# A helical minibinder against a MarR family protein

The starting design is a 65-residue, three-helix minibinder set against a MarR family protein from Paraoerskovia marina.

Target: MTPSDPVRRRLAAISSTTLTMQQLRVLAILHAHGPQRATELANRLQVSAATTSGILDRLEAGGYLERRQHELDGRARAITLTPHGRASILAVVD

Starting binder: NNPKKYDKKDEEYEKEDKKLDKKLKKLIKKKAKELGWDEIIKIFKKLGAKDQVNMLEDIDEMRKQ

Folding the sequences together gives this model.
């Protein structure tokens, strides 16, 4: 990789991953803003709650994020990156 | 490529998203040696890929931090 191509590195990472760009956007939001609730993600993505739930289910099944259900305070069902999810999004944003 | 059009069912949204994603990734692989970030965003805008434009713009903003 040449010094003139940091853009090419990021584009290669985006195009080579099995994650869709919308899935990568979810991981990027979690990376930048920390834990989120599903409603907060739905608002940021500008999609319905049902669509958001489906995206999160797929990412959770793939091991990229987790829902922390044992936190029953105001952050019940907080969505956080796993180490796998963090590694995946760092390849794109770094 | 219109998430609000398909907000009734997540399966239909994900199916359409995967379809568009494959097309756009092929385009990136073909053009990344020639085109920069801004040119790719312009092409995505012409194709109506709003969610993918938003993703690229979010990524661009994060790298500046």
């Amino acid at each position: 990789m040449t010094p003139s191509d940091p853009v090419r590195r990021r584009l290669a990472a985006i195009s080579s991953t099995t994650l869709t760009m919308q899935q990568l956007r979810v991981l990027a939001i979690l990376h930048a803003h920390g834990p989120q609730r599903a409603t907060e993600l739905a608002n940021r993505l500008q999609v319905s709650a049902a669509t958001t739930s489906g995206i999160l289910d797929r990412l959770e099944a793939g091991g990229y994020l987790e829902r922390r259900q044992h936190e029953l305070d105001g952050r019940a069902r907080a969505i956080t990156l796993t180490p796998h999810g963090r590694a995946s999004i760092l390849a794109v944003v770094d | 490529n219109n998430p609000k059009k398909y907000d009734k069912k997540d399966e239909e949204y994900e199916k359409e998203d995967k379809k568009l994603d494959k097309k756009l990734k092929k385009l990136i692989k073909k053009k990344a040696k020639e085109l920069g970030w801004d040119e790719i965003i312009k092409i995505f805008k012409k194709l109506g890929a709003k969610d993918q434009v938003n993703m690229l713009e979010d990524i661009d903003e994060m790298r500046k931090q």

Binder helix 1 runs from the target's A50 and T51, past T20 and M21, to L11. Helix 2 contributes W37 and F44, while helix 3 crosses the target's M21 and R25 toward V93. Each round makes one binder mutation in the current lead, the best design so far. All structures and binding outcomes here come from computation, not experiment.

## Helix 3

Problem 1. What does L56Y do to the starting design?

Solution. Predicted affinity falls sharply, and the mutation is dropped. L56 only grazes the target's I14, yet with tyrosine no reliable complex is modelled. So little contact cannot explain the loss; leucine may support the binder's own packing.

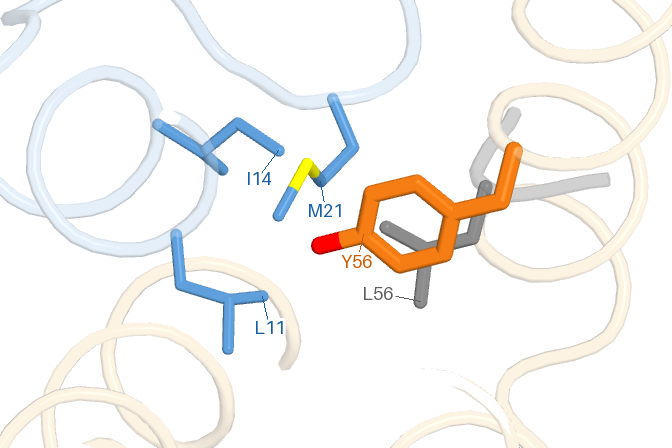
L56Y beside target L11, I14 and M21, with the old side chain gray, the new one orange and target residues blue. Each close-up shows one of several predicted models, with close polar atoms joined by dashes; some don't hold up in repeat predictions, and the text doesn't count them.

Problem 2. How does M62L fare, near the end of this helix?

Solution. Predicted affinity rises, making this the current lead. Methionine packs against the target's A28, A32 and V93; leucine keeps all three and adds H31. A branched, less flexible side chain may suit this largely nonpolar patch. The gain comes despite losing a hydrogen bond from binder K33's backbone to target R8.

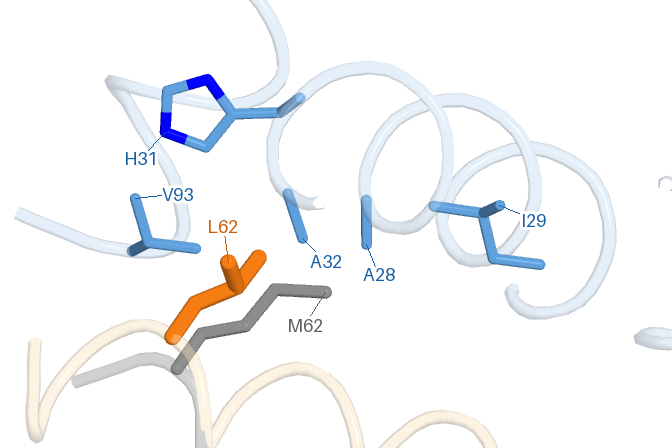
M62L with target A28, I29, H31, A32 and V93.

## Helix 1

Problem 3. What follows from the charge reversal E14K?

Solution. It is computed to be strongly unfavorable and is discarded. E14 forms a salt bridge with the target's R58, while the lysine variant has no dependable pose. Replacing attraction with repulsion is the likely cause.

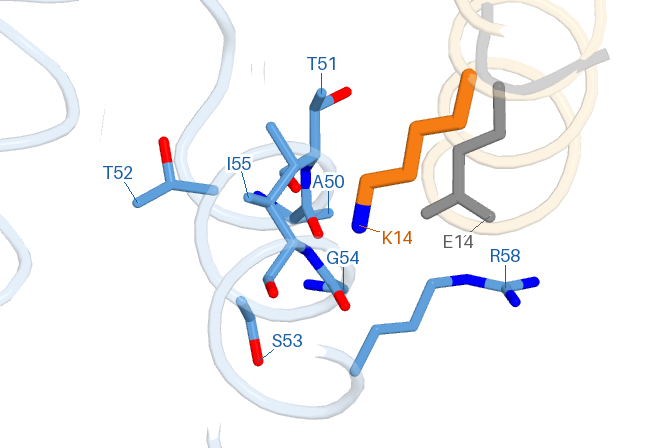
E14K, overlaid on the earlier pose, near target A50, T51 and R58.

Problem 4. What is the effect of D10P, early in the helix?

Solution. The mutation is predicted to be helpful and joins M62L in the current lead. Aspartate hydrogen-bonds to the target's S48 and T51 and touches A50. Proline gives up those bonds and rests against A50 and T51. Helices often accept proline in their first turn, and its ring may offer these small residues a rigid, nonpolar partner.

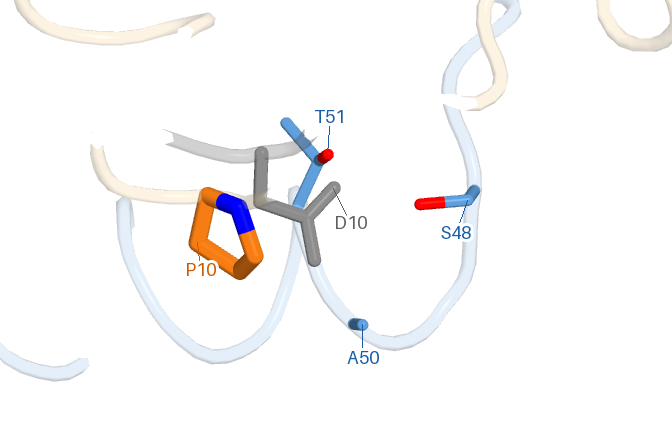
D10P with target S48, A50 and T51.

Problem 5. How does K25M affect the middle of the interface?

Solution. Predicted affinity drops steeply, so lysine stays. K25 lies against the target's S15 and M21 and hydrogen-bonds to the backbone of T17 and L19. Methionine has similar reach but no amino group to donate those bonds, which probably explains why no credible complex emerges.

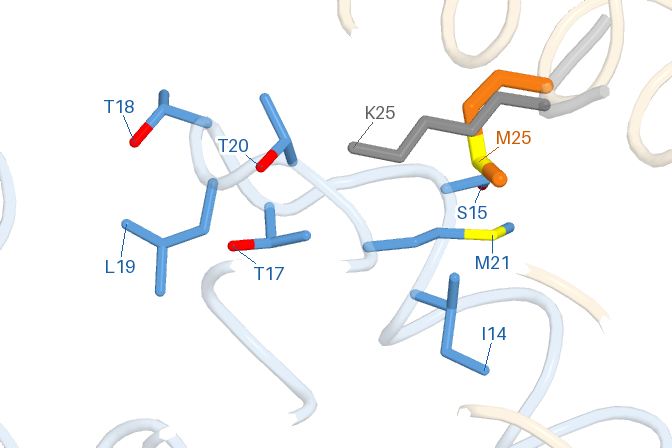
K25M among target S15, T17, L19 and M21.

## Around the target's L11

Problem 6. What happens with A32E in binder helix 1?

Solution. It is predicted to be harmless, but offers no gain and is not kept. Alanine and glutamate both pack against the target's L11. The position apparently has room for a longer side chain, though the charge finds no steady partner.

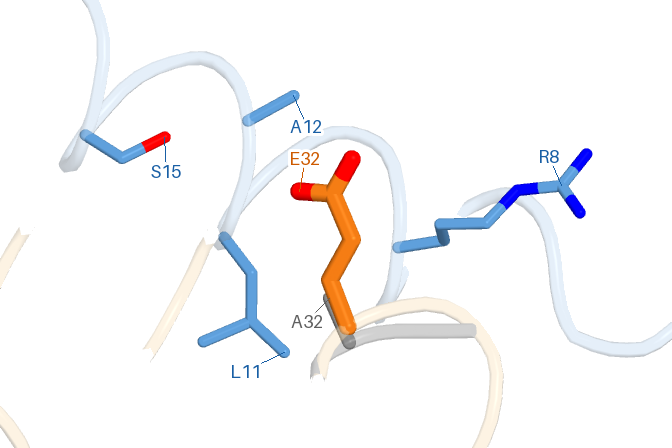
A32E near target R8, L11, A12 and S15.

Problem 7. What does W37F do in helix 2?

Solution. The change is computed to be highly unfavorable, and tryptophan stays. W37 covers the target's V7, R10, L11 and I14, whereas the phenylalanine variant cannot be placed with confidence. A single ring may be too small to span this patch.

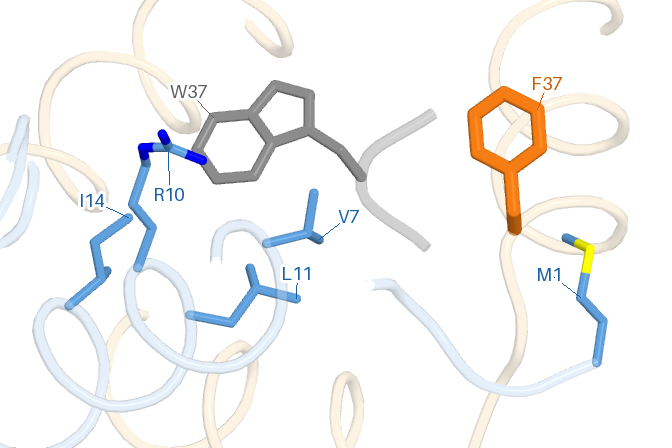
W37F, overlaid on the earlier pose, with target V7, R10, L11 and I14.

Problem 8. And I28F, back in helix 1?

Solution. Predicted affinity falls a long way, and the current lead stands. I28 sits against the target's L11 and S15; with phenylalanine, no trustworthy pose is found. The wide, flat ring plausibly crowds a space that isoleucine fits.

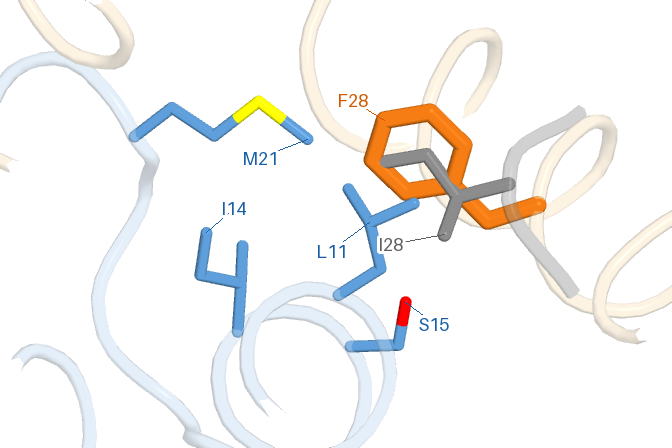
I28F with target L11, I14, S15 and M21.

## The N-terminal loop and helix 3

Problem 9. What comes of Y6W in the binder's N-terminal loop?

Solution. Predicted affinity holds level, so the mutation is left out. Tyrosine has no lasting target contact, while tryptophan reaches the target's V47. An extra contact from a loop that is probably mobile seems to add little.

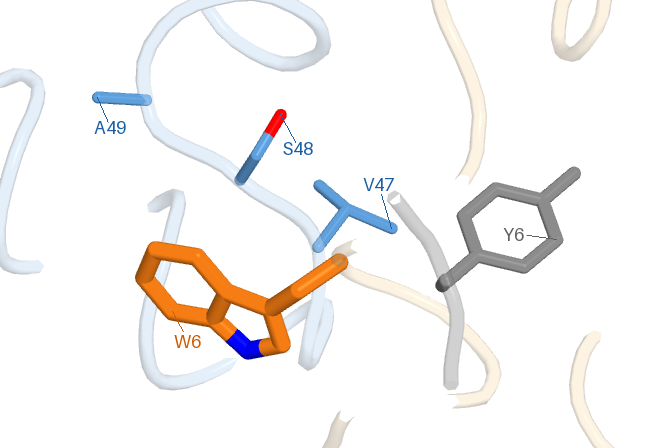
Y6W near target V47, S48 and A49.

Problem 10. How does D58E in helix 3 compare with the current lead?

Solution. It is computed to be neutral, and aspartate is retained. Both acids form a salt bridge with the target's R25, and the longer glutamate also packs against it. The charge pairing appears to work at either length.

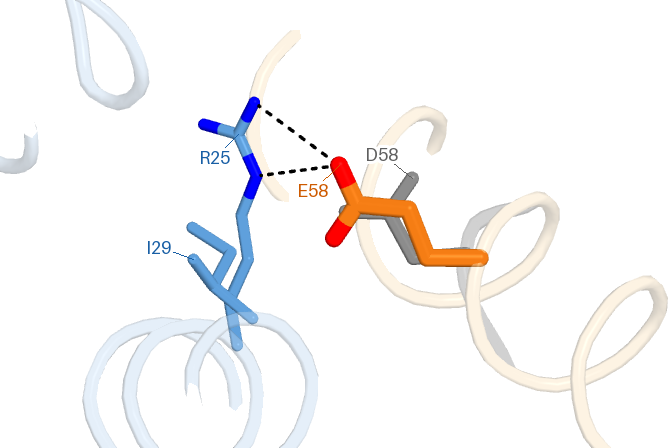
D58E with target R25 and I29.

Problem 11. What does L56E do in the same helix?

Solution. It is predicted to be very harmful and is rejected. Leucine's light touch on the target's I14 gives way to a complex with no reliable pose, as with tyrosine. Since an aromatic and an acid both fare badly, this position may need a compact, nonpolar side chain for reasons the target contacts do not reveal.

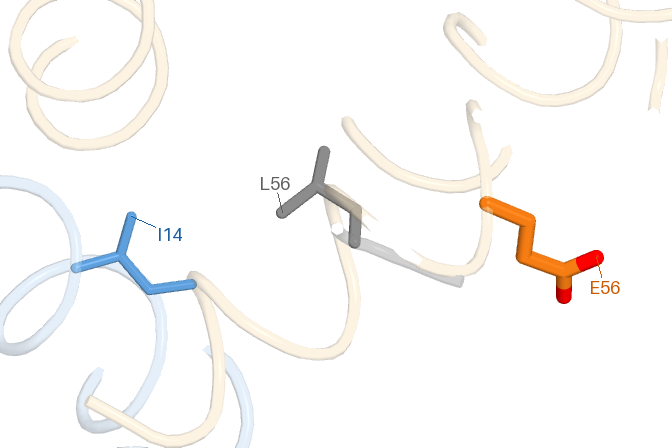
L56E, overlaid on the earlier pose, beside target I14.

## Late helix 1 and the following loop

Problem 12. What results from K30E?

Solution. Predicted affinity barely moves, and the current lead is unchanged. Neither residue touches the target steadily, which probably explains why reversing the charge matters so little. Binder K25 loses its packing against target M21 without evident cost.

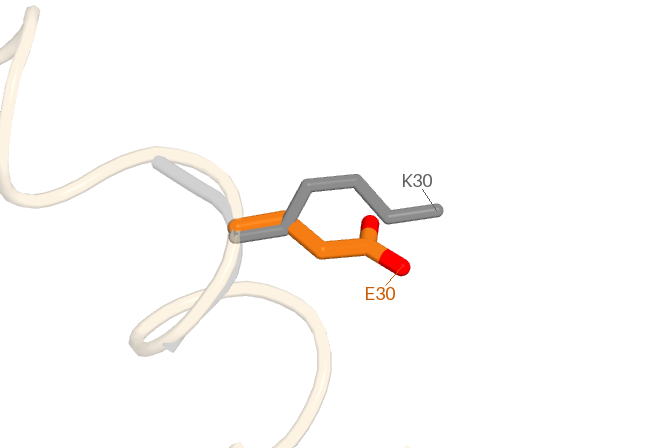
K30E, with no target residue near enough to draw.

Problem 13. How does G36A fare in the loop before helix 2?

Solution. Predicted affinity falls, so glycine remains. G36 brushes the target's P3 and V7, while alanine makes no steady contact. Binder K25 again leaves target M21, but that cost nothing evident in the previous round. The turn may instead need backbone angles that glycine adopts more easily.

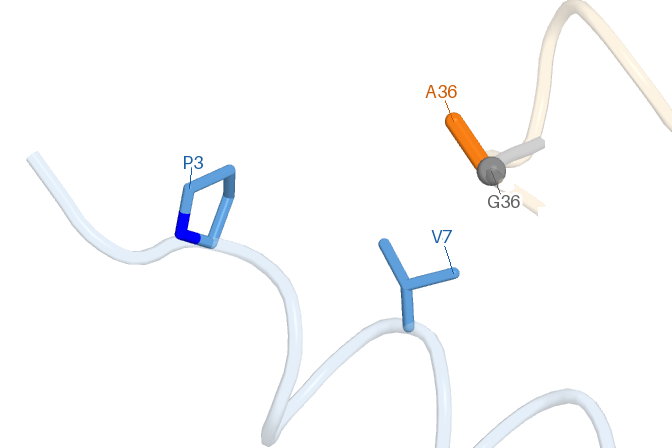
G36A near target P3 and V7.

## Helix 3 beside the target's R25

Problem 14. What is the effect of M55F?

Solution. It is computed to be favorable and enters the current lead alongside D10P/M62L. Methionine packs against the target's I14, M21 and R25; phenylalanine keeps these and also reaches the target's L24. The ring likely fills this mostly hydrophobic pocket more completely. Nearby, the binder's own L24 gains contact with target M21 as binder K25 loses it.

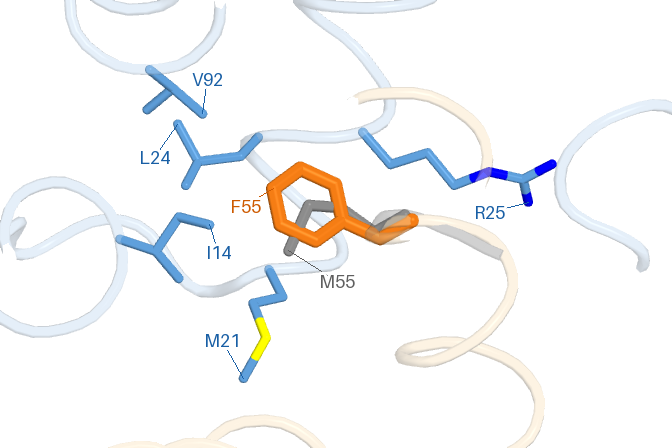
M55F with target I14, M21, L24, R25 and V92.

Problem 15. What about N54D, one position earlier?

Solution. Predicted affinity declines sharply, and asparagine is kept. N54 just touches the target's R25, but aspartate forms no salt bridge or other steady contact. The binder shifts, losing the packing of its Y13 on target I55, D17 on T20, and W37 on R10. The local contacts do not explain this, though repulsion from the binder's acidic D51 and D58 might contribute.

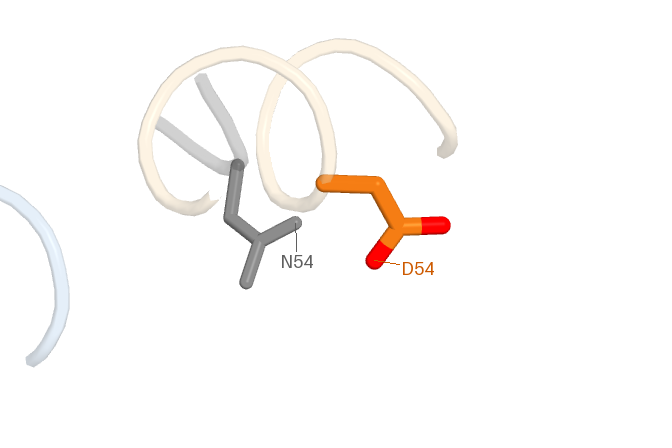
N54D, with the earlier binder overlaid on the new pose and no target residue near enough to draw.

## Helix 2 and the N-terminal loop

Problem 16. How does W37Y fare?

Solution. The mutation is predicted to be severely harmful and is not adopted. In place of tryptophan's packing against the target's V7, R10, L11 and I14, tyrosine yields no convincing pose. Together with W37F, this suggests that the patch needs the broad double ring.

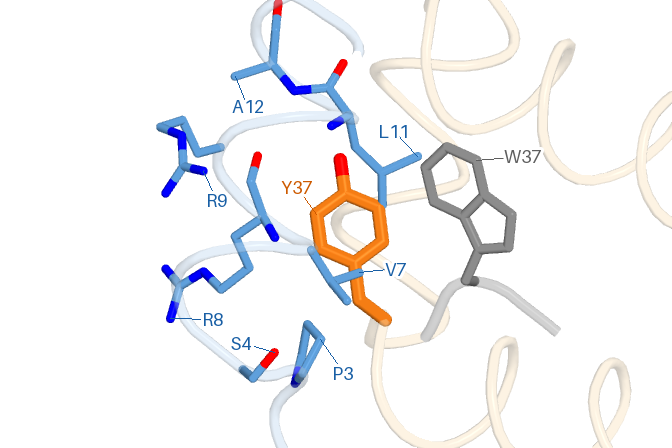
W37Y, overlaid on the earlier pose, near target V7, R8 and L11.

Problem 17. What does K5L do in the N-terminal loop?

Solution. Predicted affinity is essentially unchanged, and lysine stays. K5 skims the target's Q46 and V47, while leucine makes no lasting contact. This position seems to contribute little with either residue.

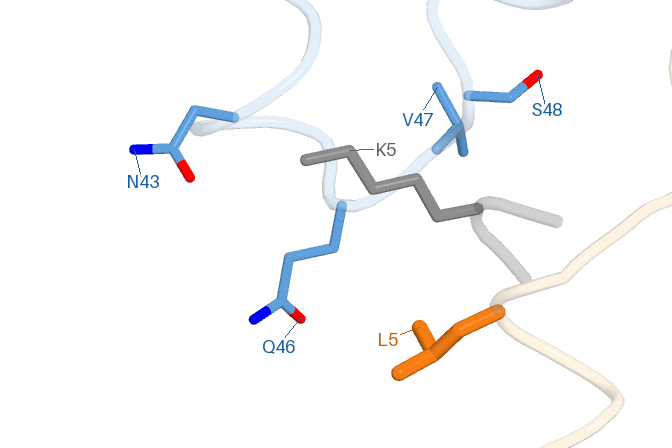
K5L near target N43, Q46, V47 and S48.

## What this target wants

The best design overall is D10P/M55F/M62L, with a confidently modelled interface and much higher predicted affinity than the start.

Final binder: NNPKKYDKKPEEYEKEDKKLDKKLKKLIKKKAKELGWDEIIKIFKKLGAKDQVNFLEDIDELRKQ

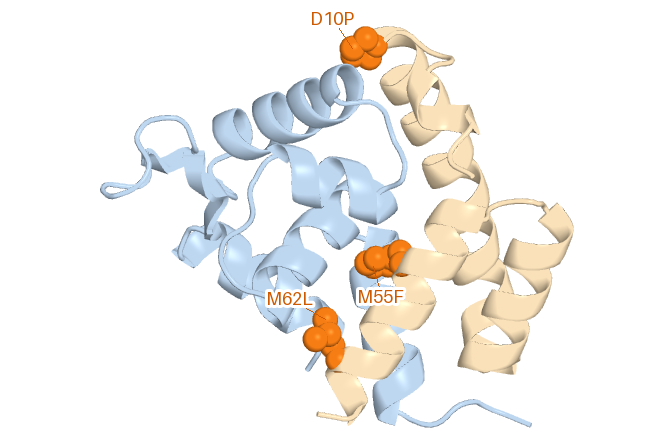
The final complex, with the target pale blue, the binder pale orange and the mutated side chains as orange spheres.

The predictions favor nonpolar side chains shaped to each patch. Binder position 37 wants tryptophan over the target's V7, R10, L11 and I14, and position 28 prefers isoleucine against L11 and S15. Phenylalanine suits position 55, between the target's I14, M21, L24 and R25. Leucine suits position 62, against A28, H31, A32 and V93, and proline suits position 10, against A50 and T51.

They also favor keeping the binder's polar anchors: E14 opposite target R58, K25 reaching the backbone of target T17 and L19, and either acid at position 58 opposite target R25. Binder Y13, D17 and D21 hydrogen-bond to the target's T20–Q22 stretch, but are untested. The substitutions tried at binder positions 5, 6, 30 and 32 make little predicted difference.

The models argue against single rings at binder position 37, phenylalanine at 28, a positive charge at 14 and loss of the amino group at 25. They also favor leaving binder G36, N54 and L56 alone: each scarcely touches the target, yet every replacement tried lowers predicted affinity.